Designing a nanobody against an ABM domain-containing protein

The target is an ABM domain-containing protein from Pseudomonadaceae: MQYAEEIHTAIRFAFDPERRQALLEGLAPRLAACLASHQGLLESSLEVGTDGDWLVQRSRWRSPQAAHQALGDGSCGAQLLGEAIWRYGARSVWFE
The starting nanobody: DVQLVESGGGVVQPGGSLRLSCVASGYTFVTYIVGWYRQAPGKEREKVAHIDPRGSTDYADSAKGRFTISRDESKNTVYLQMNSLRPEDTAAYYCRAYNQVFNYDYWGQGTLVTVSS

Here is the predicted structure of the unmutated complex.
Amino acid sequence: MQYAEEIHTAIRFAFDPERRQALLEGLAPRLAACLASHQGLLESSLEVGTDGDWLVQRSRWRSPQAAHQALGDGSCGAQLLGEAIWRYGARSVWFE
Amino acid sequence: DVQLVESGGGVVQPGGSLRLSCVASGYTFVTYIVGWYRQAPGKEREKVAHIDPRGSTDYADSAKGRFTISRDESKNTVYLQMNSLRPEDTAAYYCRAYNQVFNYDYWGQGTLVTVSS
């Protein structure tokens, strides 16, 4: 049995305050469902900025490969990160 | 599979302009740092410009004031606008996209820019 090291990801969404509701009500539930569909997700939470212009999705993964399956190229997570901008109007998305 | 495809290279006279495009296929690169590099014959590849997901840009000294990097996330495309071109800008220009979280590091095949009178 090879030991896989757990990893953490933090995805920050930056947006103008008028986009906050679209991201919280549209994007966030879809992203949570995408992440939760992956067996390698151990823990995840959404931090909502008090200033109304950012969100952070923080997740803990069983392994780097598990995070890759959910967020790497071709995954539902990668698609939703793109949609954050062109569908929900975020200004930018990045891994912290 | 992911591919980066550059376009917009060509032959121009000194003082001319070109706009290079880099399009990612097979994925969206909204979370990637994207850059342009160039390699003239007989020289080492050098950075020209980078743009990160936040829109922050960084330019080599040789490009400052003449070149502008920008991204259009709706088209999954990064541009390099090159103005006031000089013969020393003649090179193959390569797009690079990378993501340190997953150690993705993609390079395009390059587009040739020739500046000559």
Structures and outcomes alike are computed by models, and no effect described here has been confirmed by experiment.

1. Is the p.Ile33Val variant, changed in CDR1 of the starting nanobody, predicted to be a stronger binder than the best design so far?

Result: No, it is predicted to be roughly equivalent, so the starting design stays in place. Neither Ile33 nor Val33 makes a lasting contact with the target. The substitution trims one nonpolar side chain to a slightly smaller one, away from the interface, which probably explains why so little changes.

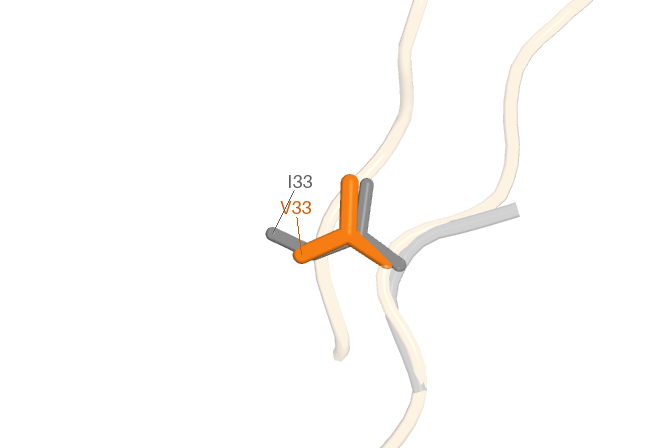
Close-up of p.Ile33Val, with the old side chain in gray and the new one in orange; target residues would be blue, but none is close enough to be drawn. Here and below, any dashes link polar atoms that lie close in one sampled model; the description keeps to bonds found in a majority of the models.

2. Does p.Asn99Gln, in CDR3, cost us anything in predicted binding to the target?

Result: No, it is predicted to gain binding, and Gln99 is carried forward. Asn99 only grazes target Phe95, whereas Gln99 rests firmly against it. Elsewhere, binder Tyr27 picks up target Gly74, while binder Phe102 lets go of Phe95. The longer side chain probably helps by reaching Phe95 better.

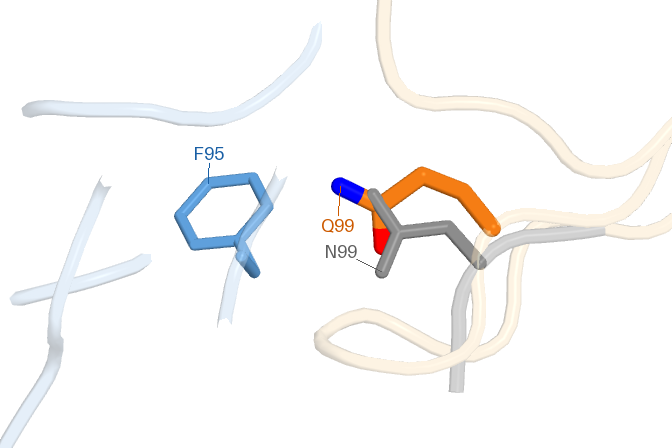
Close-up of p.Asn99Gln beside target Phe95.

3. So if I introduce p.Thr31Ile + p.Tyr106Gln, one in CDR1 and one in CDR3, does predicted binding go down?

Result: Yes, it is predicted to drop by a large margin, and the best design so far is unchanged. Position 31 keeps its contact with target Phe95 but trades Val93 for Leu81. Tyr106 hydrogen-bonds to target Asp73, and Gln106 holds nothing. Binder Tyr32 also loses its hydrogen bond to Asp73, although Thr28 gains one. Weaker polar contact around Asp73 may be the reason, but the pair was changed together, so neither substitution can be blamed alone.

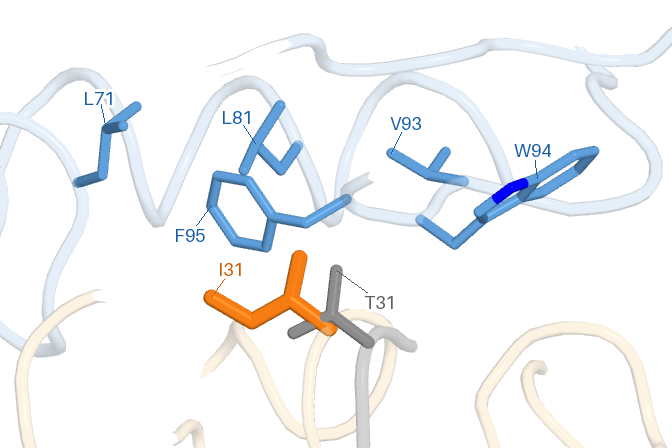
Close-up of p.Thr31Ile, with target Leu81, Val93 and Phe95 among the residues drawn.

4. How would you characterise the predicted impact of p.Tyr104Trp, in CDR3, on the bound state?

Result: The bound state is predicted to be strongly destabilised, and Tyr104 is kept. Tyr104 hydrogen-bonds to target His68 and to the backbone of Asp73, and lies against Gly72 and Asp73. Trp104 keeps the His68 bond and the Gly72 contact but loses Asp73. Binder Phe102 also gives up His68, Leu71 and Gly72 for Phe95. The bulkier tryptophan probably disturbs its neighbours in the loop.

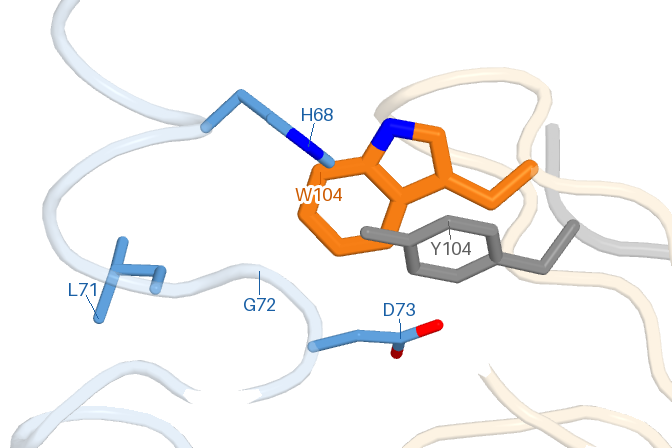
Close-up of p.Tyr104Trp, with target His68, Gly72 and Asp73 among the residues drawn.

5. Is the p.Val101Leu + p.Phe102Leu variant, with two neighbours in CDR3 changed, predicted to be a stronger binder than the best design so far?

Result: No, it is predicted to be far weaker, and both original residues stay. Leu101 still meets target Phe95 and adds Thr9. Phe102 covers Ala67, His68, Leu71 and Gly72; Leu102 keeps only His68 and Leu71 of these, adding Phe95 and a hydrogen bond from its own backbone to His68. Losing an aromatic ring at 102 may matter, though this round cannot separate the two changes.

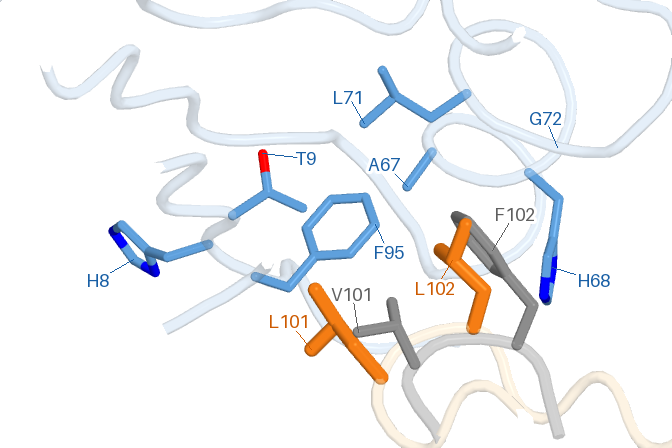
Close-up of p.Val101Leu and p.Phe102Leu, with target Thr9, His68, Leu71 and Phe95 among the residues drawn.

6. Does p.Val30Leu + p.Tyr32Asn + p.Pro53Val + p.Val101Phe, spread over all three CDRs, cost us anything in predicted binding?

Result: Yes, much of the binding is predicted to be lost, and none of the four is adopted. In the best design so far, Val30 touches target Gly82 and Ile85, Tyr32 hydrogen-bonds to Asp73, Pro53 sits against Trp94 and Val101 against Phe95. The variant's placement on the target is too uncertain for its new contacts to be read. Four simultaneous changes to contacting residues may simply be too many, and no single one can be singled out.

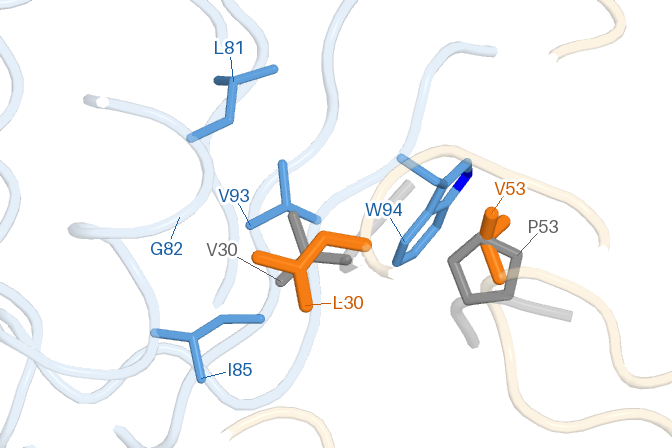
Close-up of p.Val30Leu and p.Pro53Val, with target Gly82, Ile85 and Trp94 among the residues drawn.

7. So if I introduce p.Tyr27Val, in CDR1, does predicted binding go down?

Result: No, it is predicted to hold about steady, and the best design so far keeps Tyr27 for now. Tyr27 leans on target Asp73 and Gly74, while Val27 retains only Asp73. The ring's contact with Gly74 therefore seems to contribute little.

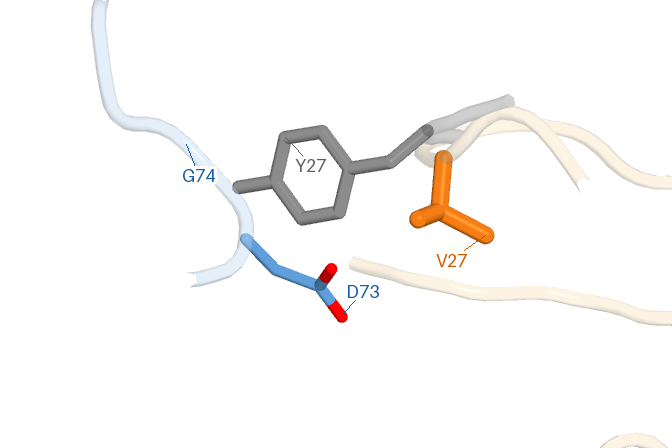
Close-up of p.Tyr27Val beside target Asp73 and Gly74.

8. How would you characterise the predicted impact of p.Tyr27Val + p.Ile33Val + p.Tyr98Glu + p.Tyr104Asn, two in CDR1 and two in CDR3, on the bound state?

Result: The bound state is predicted to be stabilised, and all four substitutions are carried forward. Val27 keeps target Asp73 but not Gly74, and positions 33 and 98 have no lasting target contact before or after. Asn104 gives up Tyr104's hydrogen bonds and merely skims Asp73. Gln99 loses Phe95, while binder Val30 gains Val93. These contacts do not explain the improvement. The first two substitutions were each roughly neutral alone in earlier rounds, so the gain may involve Glu98, Asn104 or the combination.

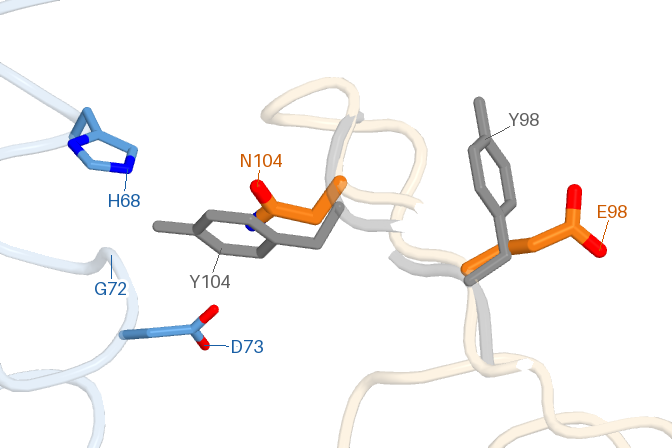
Close-up of p.Tyr98Glu and p.Tyr104Asn, with target His68, Gly72 and Asp73 drawn.

9. Is the p.Thr28Met + p.Pro53Leu variant, changed in CDR1 and CDR2, predicted to be a stronger binder than the best design so far?

Result: No, it is predicted to be far weaker, and Thr28 and Pro53 remain. They sit against target Trp86 and Trp94 respectively. The model cannot place the variant reliably, so the replacement contacts are unknown. Larger, flexible nonpolar side chains may suit these spots poorly, but the two effects cannot be separated.

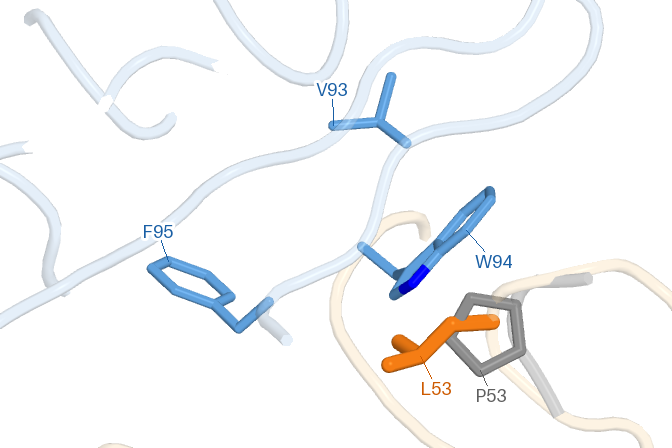
Close-up of p.Pro53Leu, with target Val93, Trp94 and Phe95 drawn.

10. Does p.Tyr32Lys + p.Phe102Ser, in CDR1 and CDR3, cost us anything in predicted binding?

Result: Yes, a large share of binding is predicted to be lost, and neither is kept. Lys32 replaces Tyr32's hydrogen bond to target Asp73 with a salt bridge, a sensible pairing of opposite charges. Ser102, however, retains only His68 from the Ala67, His68, Leu71 and Gly72 surface that Phe102 covers. Thr31 gains Leu81. The new charge pair probably cannot make up for the lost nonpolar contact, though the round does not isolate either change.

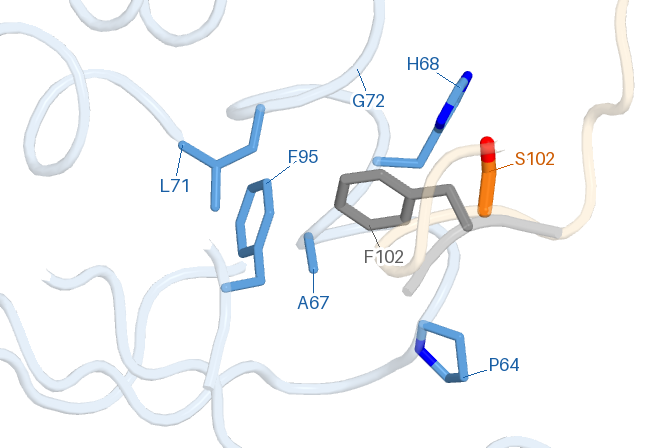
Close-up of p.Phe102Ser, with target Ala67, His68, Leu71 and Gly72 among the residues drawn.

11. So if I introduce p.Val34Met + p.Asp58Asn, in CDR1 and CDR2, does predicted binding go down?

Result: No, it is predicted to go up, and both substitutions are carried forward. Neither position has a lasting contact with the target, before or after. The visible change is at binder Thr28, which leaves target Trp86, touches Ala78 and hydrogen-bonds to Asp73 through both backbone and side chain. Thr31 loses Val93 and Glu73 loses Ile85. The benefit may come indirectly through Thr28, but the two substitutions cannot be told apart.

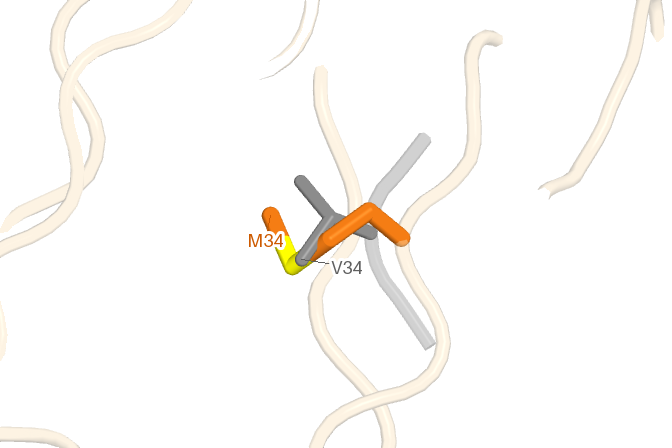
Close-up of p.Val34Met, where no target residue is close enough to be drawn.

12. How would you characterise the predicted impact of p.Gly26Ser + p.Thr28Glu + p.Tyr32Leu + p.Asn104Ala, three in CDR1 and one in CDR3, on the bound state?

Result: The bound state is predicted to be strongly destabilised, and all four are dropped. Ser26 gains a hydrogen bond to target Asp73, and Glu28 bonds to that residue's backbone while touching Gly72. But Thr28's own bonds to Asp73 and its Ala78 contact go, Leu32 loses Tyr32's hydrogen bond, and Ala104 makes no lasting contact. Placing negative Glu28 near negative Asp73 is a plausible penalty, though it cannot be separated from the other changes.

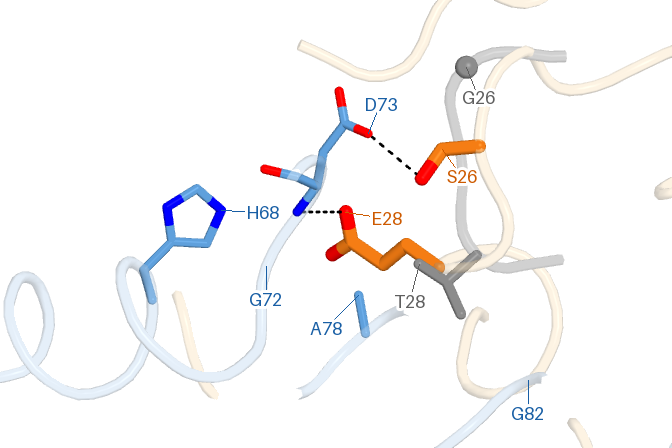
Close-up of p.Gly26Ser and p.Thr28Glu, with target Gly72, Asp73 and Ala78 among the residues drawn.

13. Is the p.Gln99Lys variant, in CDR3, predicted to be a stronger binder than the best design so far?

Result: No, it is predicted to be far weaker, and Gln99 stays. Gln99 lightly brushes target Phe95; Lys99 brushes Leu71, Gly72, Asp73 and Phe95 without settling on any. Val30 and Thr31 gain contacts, but Thr28 loses its hydrogen bonds to Asp73 and its touch on Ala78. A positive charge beside nonpolar Leu71 and Phe95 is probably unwelcome, even with Asp73 nearby.

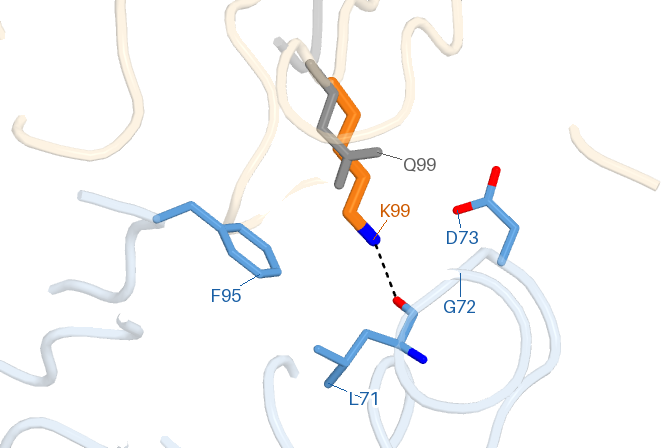
Close-up of p.Gln99Lys, with target Leu71, Gly72, Asp73 and Phe95 drawn.

14. Does p.Tyr32Glu + p.Arg54Leu + p.Val101Thr + p.Phe102Ser, across the three CDRs, cost us anything in predicted binding?

Result: Yes, a large loss is predicted, and the best design so far stands. The originals engage target Asp73 (Tyr32), Trp94 (Arg54), Phe95 (Val101) and the Ala67 to Gly72 surface (Phe102). No trustworthy placement emerges for the variant, so its contacts cannot be compared. Glu32 would bring negative charge towards Asp73, and Ser102 would remove a large nonpolar group; either may contribute.

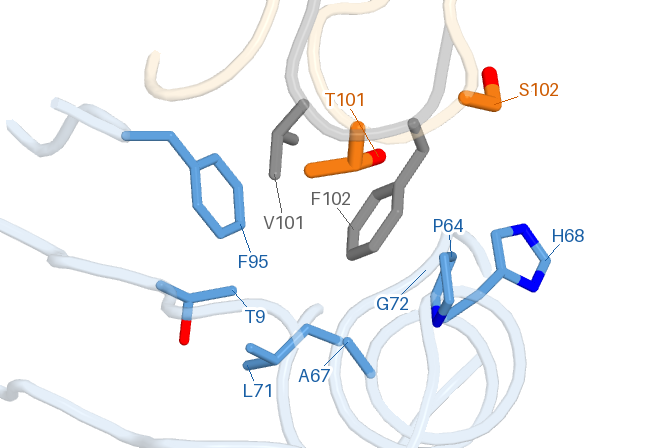
Close-up of p.Val101Thr and p.Phe102Ser, the variant laid onto the earlier design's pose, with target His68, Leu71 and Phe95 among the residues drawn.

15. So if I introduce p.Thr28Leu + p.Thr31Leu, both in CDR1, does predicted binding go down?

Result: Yes, it is predicted to drop sharply, and both threonines stay. Leu28 keeps the backbone hydrogen bond to target Asp73 and the Ala78 contact, but its side chain cannot hydrogen-bond as Thr28's does. Leu31 swaps Leu81 and Phe95 for Val93. Gln99 and Phe102 both gain Phe95, without rescuing the prediction. The missing polar group at 28 may matter, but position 31 changed too.

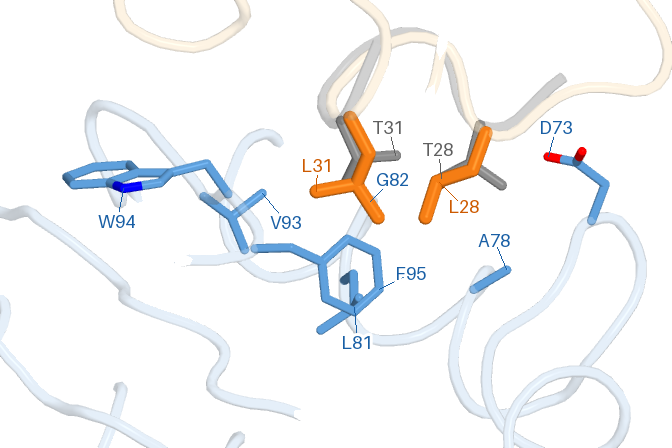
Close-up of p.Thr28Leu and p.Thr31Leu, with target Asp73, Ala78, Leu81, Val93 and Phe95 among the residues drawn.

16. How would you characterise the predicted impact of p.Phe102Leu alone, in CDR3, on the bound state?

Result: The bound state is predicted to be strongly destabilised, and Phe102 is retained. Leu102 still meets target Ala67, His68 and Leu71, exchanging Gly72 for Phe95, and Gln99 gains Phe95 as well. The contact list hardly accounts for so large a drop. The likeliest reason is the loss of the flat aromatic ring, and here no other substitution clouds the comparison.

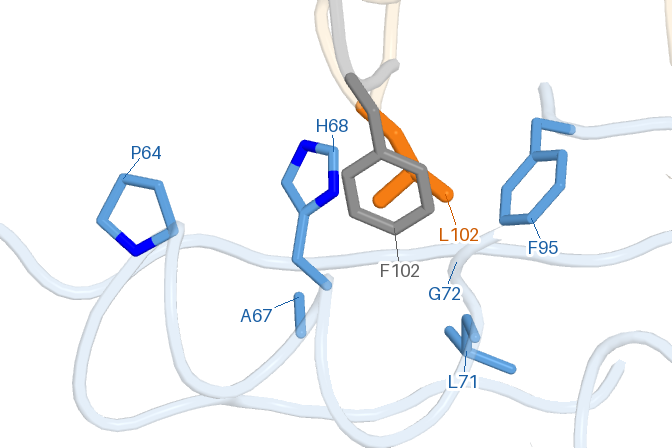
Close-up of p.Phe102Leu, with target Ala67, His68, Leu71, Gly72 and Phe95 among the residues drawn.

17. Is the p.Gly26Arg + p.Tyr32Phe + p.Arg54Lys + p.Phe102Ile variant, changed in all three CDRs, predicted to be a stronger binder than the best design so far?

Result: No, it is predicted to be far weaker, and none of the four is kept. Arg26 grazes target Asp73 much as Gly26 does, and Lys54 still covers Trp94. Phe32, lacking tyrosine's hydroxyl, loses the hydrogen bond to Asp73. Ile102 holds Ala67 and Leu71, adds Phe95 and bonds to His68 through its backbone, but leaves Gly72. Thr28 also loses its bonds to Asp73. The absent hydroxyl and aromatic ring are likely contributors, not proven ones.

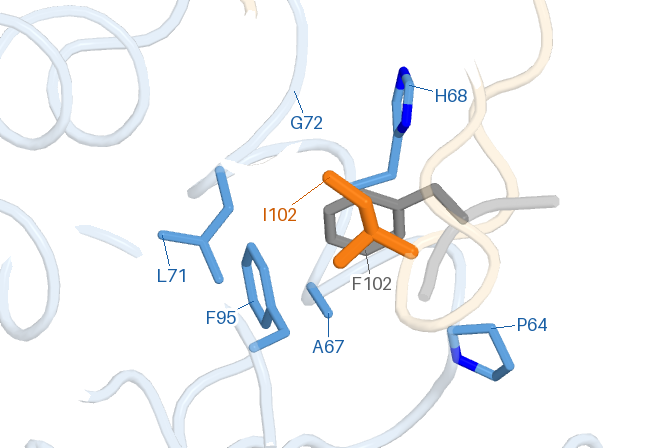
Close-up of p.Phe102Ile, with target Ala67, His68, Leu71 and Phe95 among the residues drawn.

18. Does p.Thr31Ile + p.Pro53Ile, in CDR1 and CDR2, cost us anything in predicted binding?

Result: Yes, binding is predicted to fall heavily, and Thr31 and Pro53 stay. Thr31 touches target Leu81 and Phe95, and Pro53 covers Trp94. The variant's position on the target is not resolved with confidence, so what replaces those contacts is unclear. Swapping rigid proline for isoleucine may disturb the loop, but the effect cannot be assigned to either position.

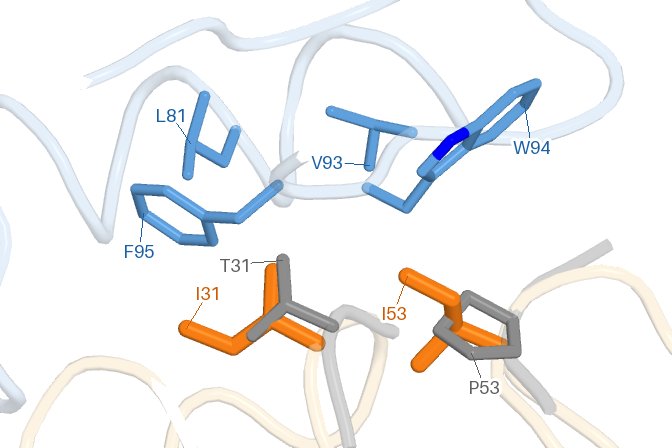
Close-up of p.Thr31Ile and p.Pro53Ile, with target Leu81, Trp94 and Phe95 among the residues drawn.

19. So if I introduce p.Gly26Tyr + p.Arg54Val, in CDR1 and CDR2, does predicted binding go down?

Result: Yes, it is predicted to drop, plainly though less severely than in many other rounds, and neither is adopted. Val54 still rests on target Trp94, while Tyr26 loses Gly26's faint touch on Asp73. Val30, Thr31 and Glu73 gain contacts with Gly82, Val93 and Ile85, yet Thr28 loses Asp73 and Ala78. Bulk at position 26 may unsettle nearby Thr28, though Arg54 changed as well.

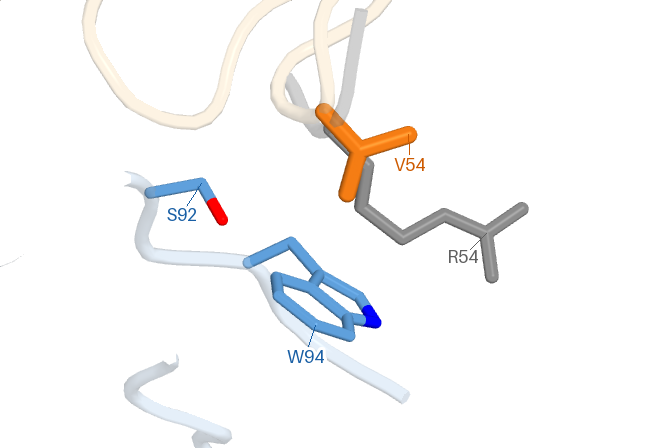
Close-up of p.Arg54Val, with target Ser92 and Trp94 drawn.

The overall best is the design from round 11, predicted to be far better than the start. It carries p.Tyr27Val, p.Ile33Val, p.Val34Met, p.Asp58Asn, p.Tyr98Glu, p.Asn99Gln and p.Tyr104Asn: DVQLVESGGGVVQPGGSLRLSCVASGVTFVTYVMGWYRQAPGKEREKVAHIDPRGSTNYADSAKGRFTISRDESKNTVYLQMNSLRPEDTAAYYCRAEQQVFNNDYWGQGTLVTVSS

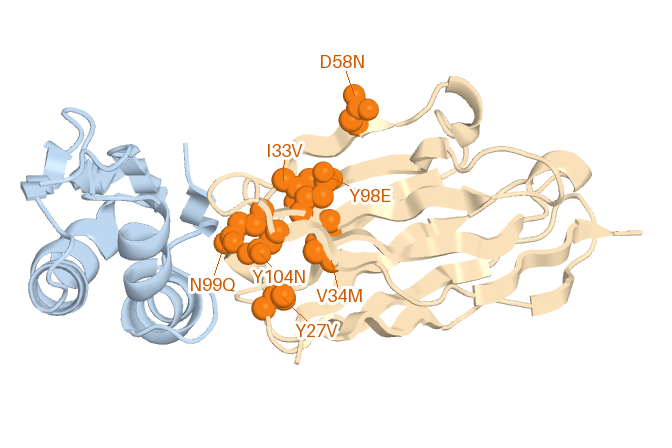
The whole final complex, with the target in pale blue, the binder in pale orange and the side chains that differ from the start as orange spheres.

What does this target want from a binder? The predictions favor an aromatic side chain at position 102, where Phe102 covers target Ala67, His68, Leu71 and Gly72. Leucine alone is predicted to be much worse there, and serine and isoleucine fare badly in combinations. Near target Asp73, they favor small, polar Thr28 and hydroxyl-bearing Tyr32; every replacement tried at either position came in a losing combination, so their separate weights remain uncertain.

Around target Trp94, Pro53 looks worth keeping, since valine, leucine and isoleucine all appear in heavily losing variants, though never alone. Arg54 is less clear, because lysine and valine preserve the Trp94 contact. Val101 against Phe95, and Thr31 against Leu81 and Phe95, also seem best left alone, with the same caution.

At position 99, the predictions favor neutral, polar glutamine over asparagine and advise against lysine. At 104, they disfavor tryptophan, while asparagine is acceptable within a winning combination. Some useful changes, such as p.Val34Met + p.Asp58Asn, lie away from the contacts, so a residue that does not touch the target can still matter. Above all, they warn against giving up the ring at 102, and suggest caution about adding negative charge near Asp73 or replacing several contacting residues at once.